Student: The target is an FtsK domain-containing protein from Halobacillus dabanensis.

Target sequence: MNKYFQKKVDHELFIIDPKRTDVYQMAKFTIGIDHTADKTNSINLIKQFHDRMKKRQNELQEYFKSNRNKTYKDAGLPALFMLIDEFGALRESWKTLAKKERDEVDSILSDVAFMGRQLGCILWVATQQMNAQTMPTAIREQLVLKIALGDSDEQTYRTLFSSGVEIPPVLFTAGQGIYSYPGLAGTEKPRLLTVPYCSFLN

Starting nanobody: QVQLVESGGGLVQAGGSLRLSCAASGIEGFFPMMAWYRQDPGKQRALVARILLGGSTYYDDSVKGRFTISRDNAKNTVHLQMNSLKPEDTAVYYCNAQRSSSGDDYWGQGTQVTVSS

Predicted structure:
Amino acid sequence: MNKYFQKKVDHELFIIDPKRTDVYQMAKFTIGIDHTADKTNSINLIKQFHDRMKKRQNELQEYFKSNRNKTYKDAGLPALFMLIDEFGALRESWKTLAKKERDEVDSILSDVAFMGRQLGCILWVATQQMNAQTMPTAIREQLVLKIALGDSDEQTYRTLFSSGVEIPPVLFTAGQGIYSYPGLAGTEKPRLLTVPYCSFLN
Amino acid sequence: QVQLVESGGGLVQAGGSLRLSCAASGIEGFFPMMAWYRQDPGKQRALVARILLGGSTYYDDSVKGRFTISRDNAKNTVHLQMNSLKPEDTAVYYCNAQRSSSGDDYWGQGTQVTVSS
């Protein structure tokens, strides 16, 4: 098993699963409780991820002076990924916080989304429904790779890809969908995607 | 439409201080990144300092400890406090802002800073 799926990576994964699904339970045992959050400790984990990014920014400051067009990958550093499942639900749970605290979290996510590609601190956001009110523009504009999996309604496709997008007349099952990644060939309309199932043994 | 307007440049004696300001208009919301660049005659623009929405900063080594970048998010305004100015700091200073790391750059018209001996 591991030999056929082995990747030579020291990547770190942080997961926020606000509804405590099976993903939350699996993540606690595979990536650790200090890298896993539900909605009640999500902001603390986001702040920790941001602190890791700031530390990496300091570490790479000298490297980037001589290597302006380079990224963390060229410096030989692994990626840090943060997956936020059900982002819309997570943001709804924050509405009980003071405005100052909500603005701080949004600013942190904006910073991560803006700098993440160069520093290898990559934000991945998943939601079952997306509309203009659930995803702040400052964050959405930084997300270049866009993927819709499974069957979605027309409003979700138009919000994610644009109002003029052509949706293939195909029923999607689990792991099937469409994606858009500007700069890749054929970006004038979304492309079909099938994602593999991955299991983590530890 | 987006406009960036610089102010605060001028002539100053070596050792003196200036404060540059750049006000952004014509945008809903705020820029995730705002920055100051400078251009010496006959050279390309070079990054002087940059500040992110969450307050993270970067400074070129030649200005560290002498220059401070700050921003007022509510006003979409960025400032550069320039202390201990040297003749080598003489340049046109440009305000820069980005809405995304892969998207549009916006530039001001520039403001002249001249530091005399």

Tutor: Every structure and outcome here is computed, and no binding has been measured.

Student: Numbering sequentially along each chain, what happens with the binder's Pro32 to Gln and Leu53 to Gln?

Tutor: Predicted affinity is lower. In the starting design, Pro32 in CDR1 rests against the target's Phe114, while Leu53 in CDR2 grazes its Ser107, Ser110 and Asp111. The mutant cannot be placed reliably on the target. Both positions become more polar, which may be unfavorable, but their effects cannot be separated.

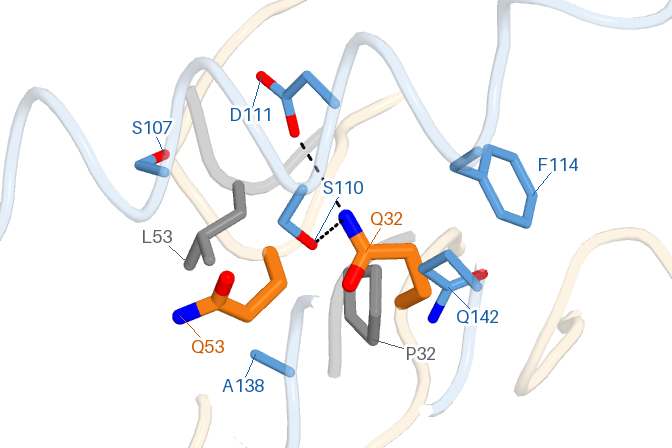
Pro32 to Gln and Leu53 to Gln near target Asp111 and Phe114, with old side chains gray, new ones orange and target residues blue. These views use one predicted model apiece and draw its polar contacts as dashes; the text goes by what most predictions agree on, which may be fewer bonds.

Student: What about Gln98 to Lys in CDR3?

Tutor: Predicted affinity is about the same, so the starting design remains the incumbent. Lysine lies against the target's Phe114 just as glutamine does. Both have a stretch of methylene groups, which may matter more to the ring than the group at the tip.

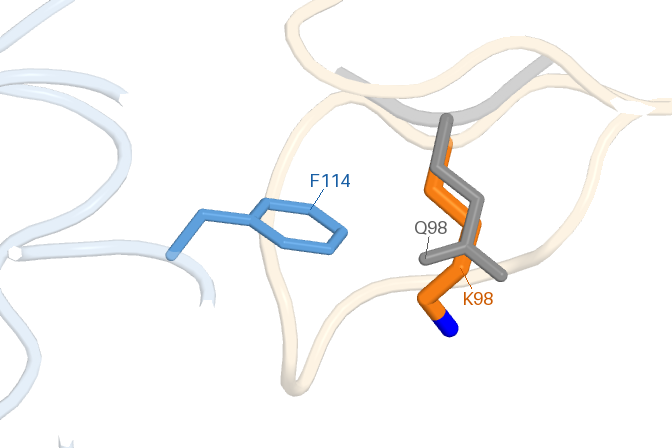
Gln98 to Lys, with target Phe114.

Student: And Pro32 to Phe with Ser101 to Asn?

Tutor: This pair lowers predicted affinity. Both original residues touch the target's Phe114, and Ser101 in CDR3 also makes a backbone hydrogen bond with its Gln142. The mutant has no dependable binding arrangement. A large ring at position 32 might crowd Phe114, though the asparagine could also contribute.

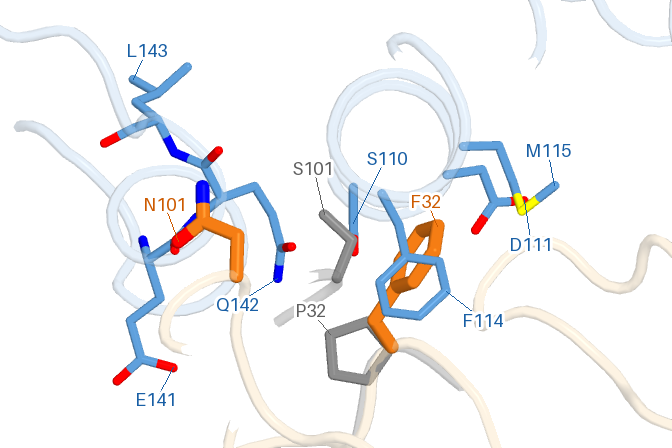
Pro32 to Phe and Ser101 to Asn, overlaid on the earlier pose near target Phe114 and Gln142.

Student: How does Arg99 to Pro with Ser100 to Ala fare?

Tutor: Its predicted affinity is lower. In the incumbent's CDR3, Arg99 forms a salt bridge with the target's Glu141 and a backbone hydrogen bond with Gln142, while Ser100 only brushes that area. The mutant's position is uncertain. Proline removes the positive charge and constrains the backbone, making it a plausible cause, but it is not tested alone.

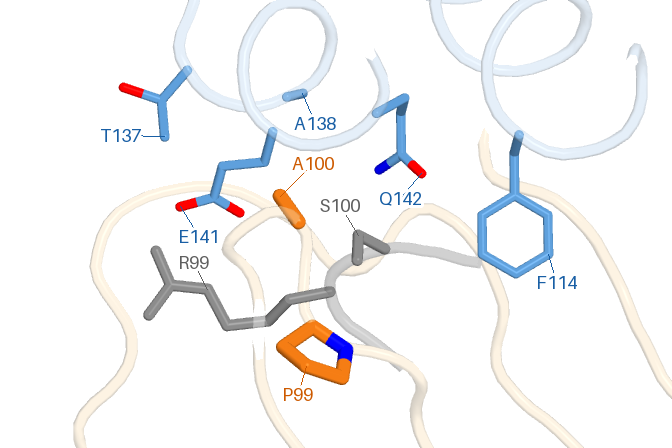
Arg99 to Pro and Ser100 to Ala, overlaid on the earlier pose near target Glu141 and Gln142.

Student: What does Gly54 to Asn do?

Tutor: It gives lower predicted affinity. Gly54 in CDR2 hydrogen-bonds through its backbone to the target's Asp111, and with asparagine no trustworthy complex emerges. Glycine allows close approach and unusual backbone angles, so the loop may need its small size or its flexibility here.

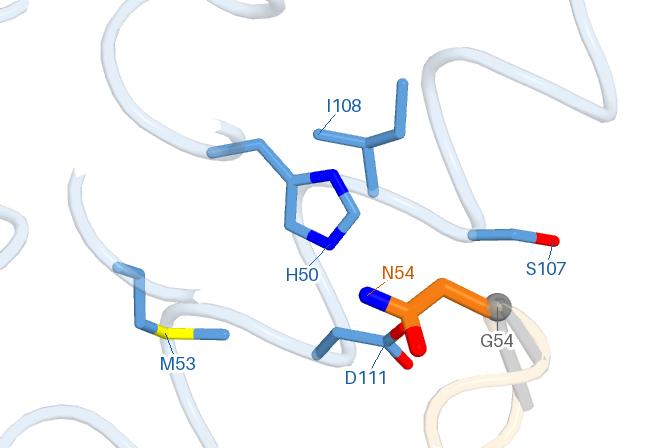
Gly54 to Asn, overlaid on the earlier pose near target Ser107, Ile108 and Asp111.

Student: And Leu53 to Asn next door?

Tutor: Predicted affinity is lower here too, and the docking becomes unreliable. Leu53 only skims the target's Ser107, Ser110 and Asp111, so its contacts hardly explain the loss. Both designs with an amide here fare worse, suggesting that leucine's shape or hydrophobicity helps support the loop.

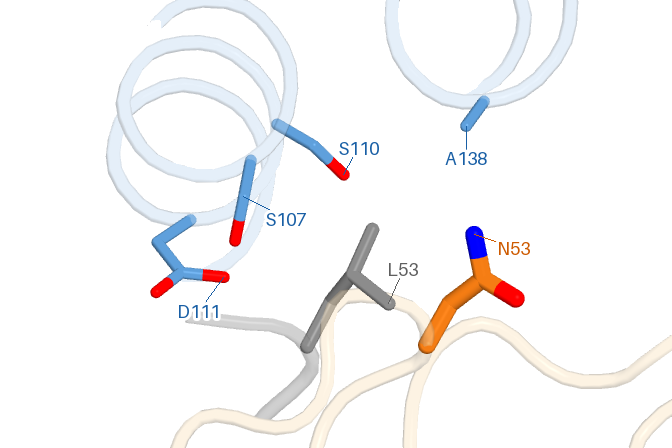
Leu53 to Asn, with target Ser107, Ser110 and Asp111.

Student: What comes of Pro32 to Ala with Thr57 to Ile?

Tutor: Predicted affinity is higher, and this mutant becomes the incumbent. Ala32 keeps the contact with the target's Phe114. In CDR2, Thr57 scarcely reaches the target's Gln57, whereas Ile57 makes a backbone hydrogen bond with it. The binder's Gly55 and Ser56 gain backbone bonds to target Asp111, and Ser56 also bonds to His50, although Ser101 loses its bond to Gln142. CDR2 seems to settle more closely, but neither substitution can take sole credit.

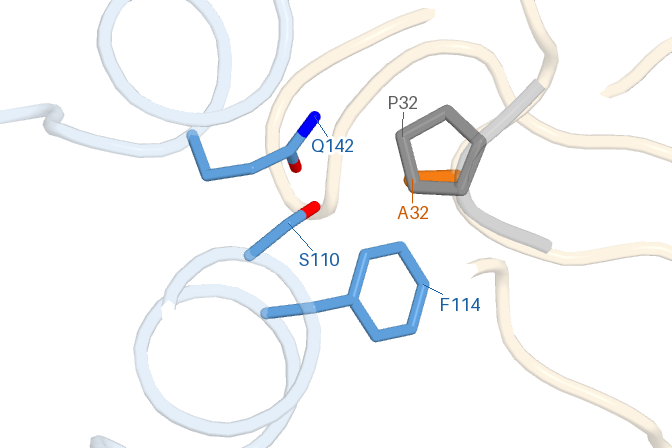
Pro32 to Ala, with target Ser110, Phe114 and Gln142.

Student: From there, what about Ile57 to Ser and Ser101 to Gln?

Tutor: Predicted affinity is essentially unchanged, and neither is kept. Ser57 retains the bond to the target's Gln57, as suits a backbone interaction. Gln101 still lies against target Phe114 and adds a hydrogen bond to its backbone, while the binder's Ser56 loses its backbone bond to Asp111. The gain and loss may offset each other.

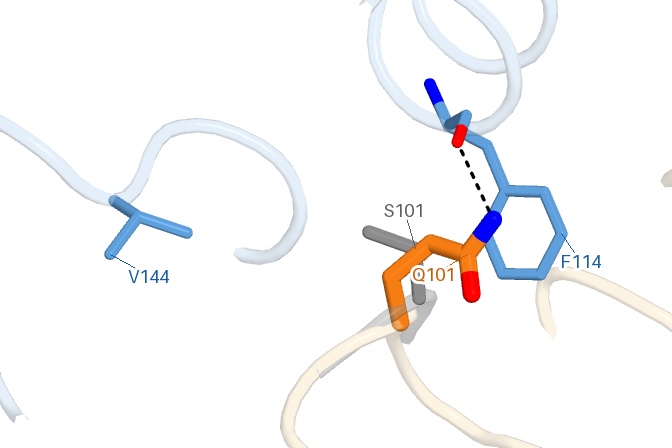
Ser101 to Gln, with target Phe114 and Val144.

Student: How about Arg50 to Leu with Tyr58 to His?

Tutor: Predicted affinity is much lower. In the incumbent's CDR2, Arg50 hydrogen-bonds to the target's Gln57 and leans on Met115, while Tyr58 rests against Gln61. The mutant finds no convincing placement. Leucine lacks arginine's reach and hydrogen-bonding tip, and histidine offers a smaller ring, so either could be costly.

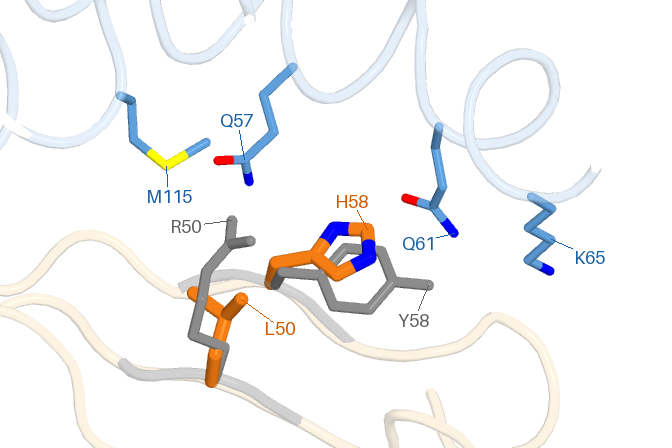
Arg50 to Leu and Tyr58 to His, overlaid on the earlier pose near target Gln57, Gln61 and Met115.

Student: What happens with Leu52 to Phe?

Tutor: The result is lower predicted affinity. Leu52 in CDR2 nestles against the target's Asp111, Phe114 and Met115, and phenylalanine leaves the complex poorly defined. Since both are hydrophobic, fit is the likely issue: a broad, rigid ring may not suit the space that leucine fills.

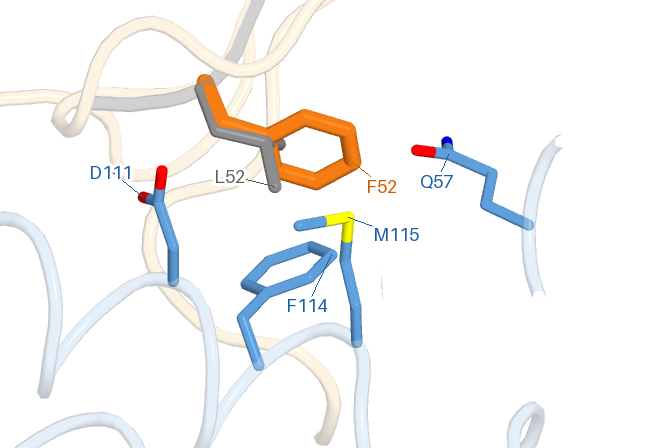
Leu52 to Phe, with target Asp111, Phe114 and Met115.

Student: And Arg50 to Thr with Leu52 to Ile?

Tutor: For this pair, predicted affinity is far lower, with no reliable docking. Both original residues contact the target's Met115. Threonine is probably too short to replace arginine's bond to target Gln57, and isoleucine branches closer to the backbone than leucine. Both mutants lacking Arg50 suffer heavily, though each carries a second substitution.

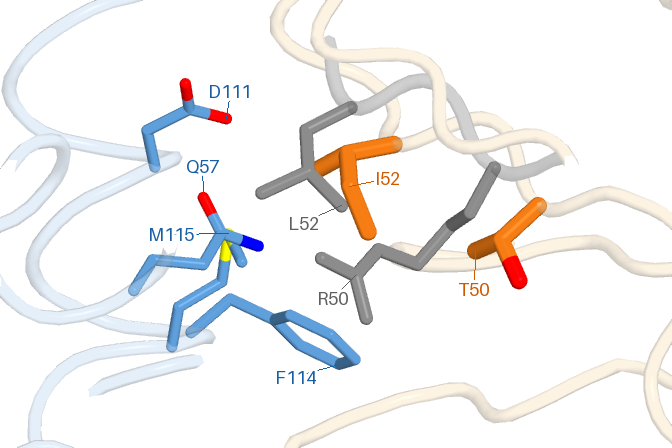
Arg50 to Thr and Leu52 to Ile, with target Gln57, Asp111, Phe114 and Met115.

Student: What about Met33 to Leu with Ile57 to Lys?

Tutor: Predicted affinity is sharply lower. Met33 in CDR1 lies against the target's Phe114, and Ile57 makes its backbone bond to target Gln57, but the mutant's contacts cannot be assigned with confidence. Branched leucine may follow the ring less well than flexible methionine, or lysine's length and charge may disturb CDR2.

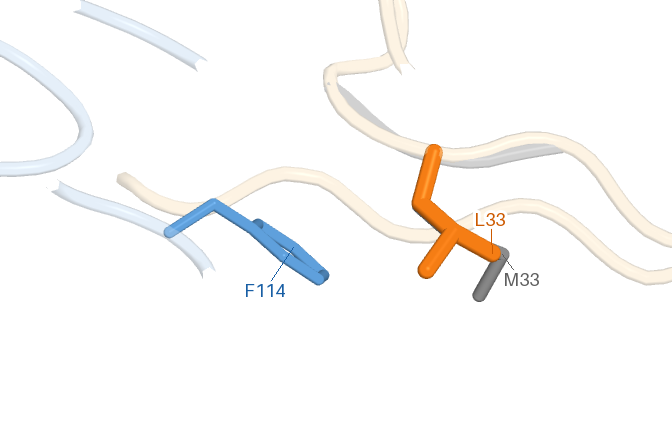
Met33 to Leu, overlaid on the earlier pose with target Phe114.

Student: How does Phe31 to Leu with Ser100 to Thr turn out?

Tutor: Predicted affinity is higher, and both are carried into the new incumbent. Position 31 in CDR1 has no consistent target contact with either residue. Thr100 sits against the target's Glu141 and Gln142, which serine only grazes, while the binder's Arg99 loses its backbone bond to Gln142. Threonine's extra methyl group may improve the fit, but an indirect effect of Leu31 remains possible.

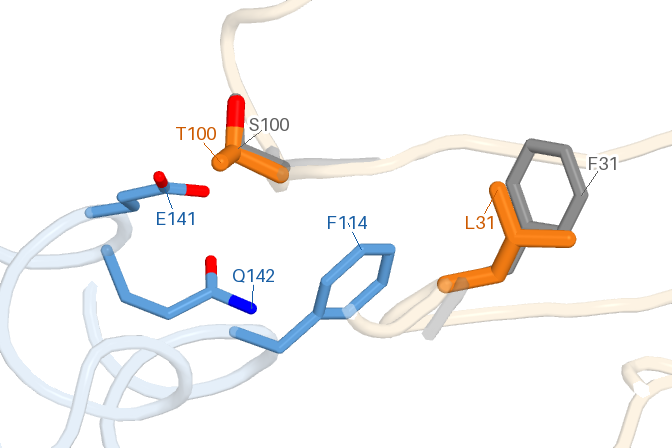
Phe31 to Leu and Ser100 to Thr, with target Phe114, Glu141 and Gln142.

Student: And Phe30 to Pro with Leu52 to Ser?

Tutor: That mutant has lower predicted affinity. Phe30 in CDR1 rests on the target's Ala138, which proline hardly reaches. Ser52 trades leucine's packing against target Asp111, Phe114 and Met115 for a hydrogen bond to Asp111.

Other contacts shift too. The binder's Met33 replaces Arg50 against Met115, Ser56 switches its bond from His50 to Gln57, Gly55 loses its bond to Asp111, and Arg99 regains its bond to Gln142. The new contacts apparently fail to repay the lost ones, especially the hydrophobic packing.

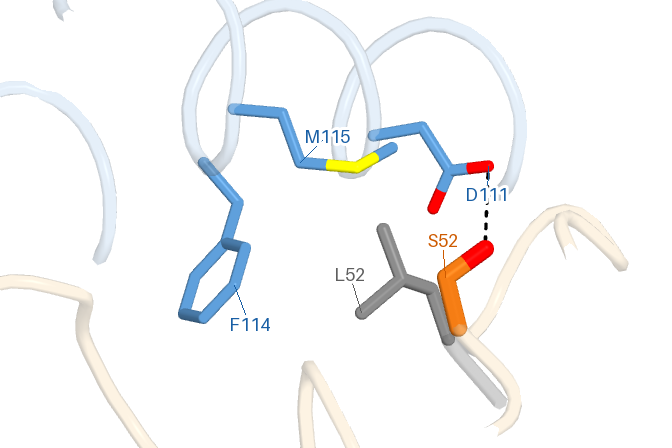
Leu52 to Ser, with target Asp111, Phe114 and Met115.

Student: What do Gly55 to Lys and Gln98 to Asn give?

Tutor: They give much lower predicted affinity. Lys55 keeps the backbone bond to the target's Asp111, but Asn98 no longer holds contact with Phe114. The binder's Arg50 also comes away from Met115, and Thr100 from Gln142. Asparagine may be too short where glutamine and lysine both reach, although replacing the glycine could also strain CDR2.

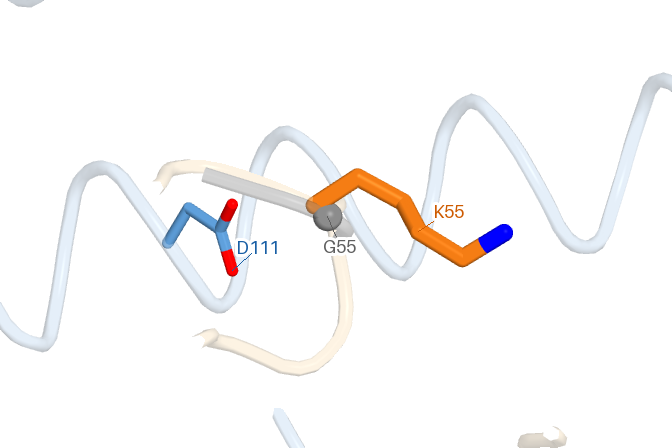
Gly55 to Lys, with target Asp111.

Student: What about Ser56 to Met?

Tutor: Predicted affinity is much higher, making this the incumbent. Ser56 in CDR2 hydrogen-bonds to the target's His50 and Asp111. Methionine gives up those side-chain bonds, keeps the backbone bond to Asp111, and packs against the target's Met53, Lys54, Gln57 and Met115. The binder's Gly54 also gains a backbone-to-backbone bond with Ser107. The long, flexible side chain probably fills a space between helical residues that serine leaves open, burying nonpolar surface.

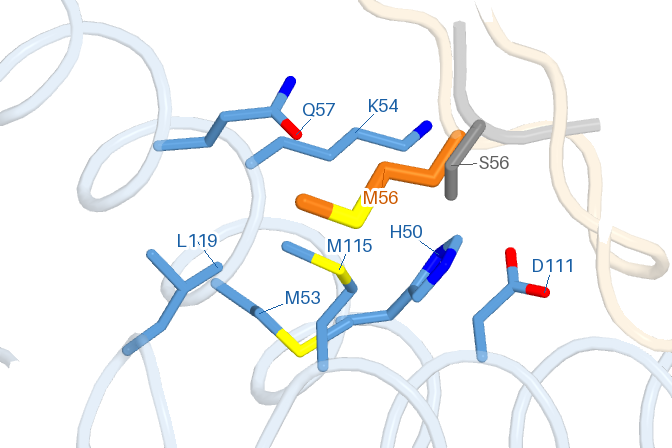
Ser56 to Met, with target His50, Met53, Lys54, Gln57, Asp111 and Met115.

Student: Which design is best overall?

Tutor: It is the one combining Phe31 to Leu, Pro32 to Ala, Ser56 to Met, Thr57 to Ile and Ser100 to Thr. Its predicted affinity is far higher than the starting design's, and its interface is modelled with confidence.

Final sequence: QVQLVESGGGLVQAGGSLRLSCAASGIEGFLAMMAWYRQDPGKQRALVARILLGGMIYYDDSVKGRFTISRDNAKNTVHLQMNSLKPEDTAVYYCNAQRTSSGDDYWGQGTQVTVSS

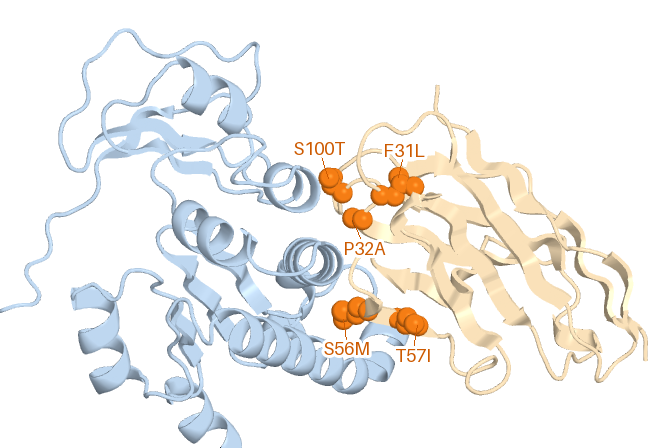
The whole final complex, with the target pale blue, the binder pale orange and side chains that differ from the start as orange spheres.

Student: So what does this target want from a binder?

Tutor: The predictions favor close packing around the target's Phe114 and Met115. On the binder, that means leucine at 52 and a long, flexible hydrophobic residue at 56, where methionine gives the clearest gain. Ala32, Met33, Ser101 and a long side chain at 98, glutamine or lysine, also meet Phe114.

They also favor a CDR2 whose backbone, from Leu53 through Gly54 and Gly55 to Met56, hydrogen-bonds to the target's Asp111. The binder's Arg50, Ile57 and Tyr58 engage target Gln57. At the edges, binder Arg99 pairs with Glu141, framework Asp61 pairs with Lys65 despite nearby Glu62, Thr100 fits against Glu141 and Gln142, and Phe30 covers Ala138.

Single substitutions argue against phenylalanine at 52 and asparagine at 53 or 54. Paired ones suggest, less firmly, avoiding larger residues at 32, shorter ones at 50 or 98, proline at 99, and trading hydrophobic packing at 52 for a hydrogen bond.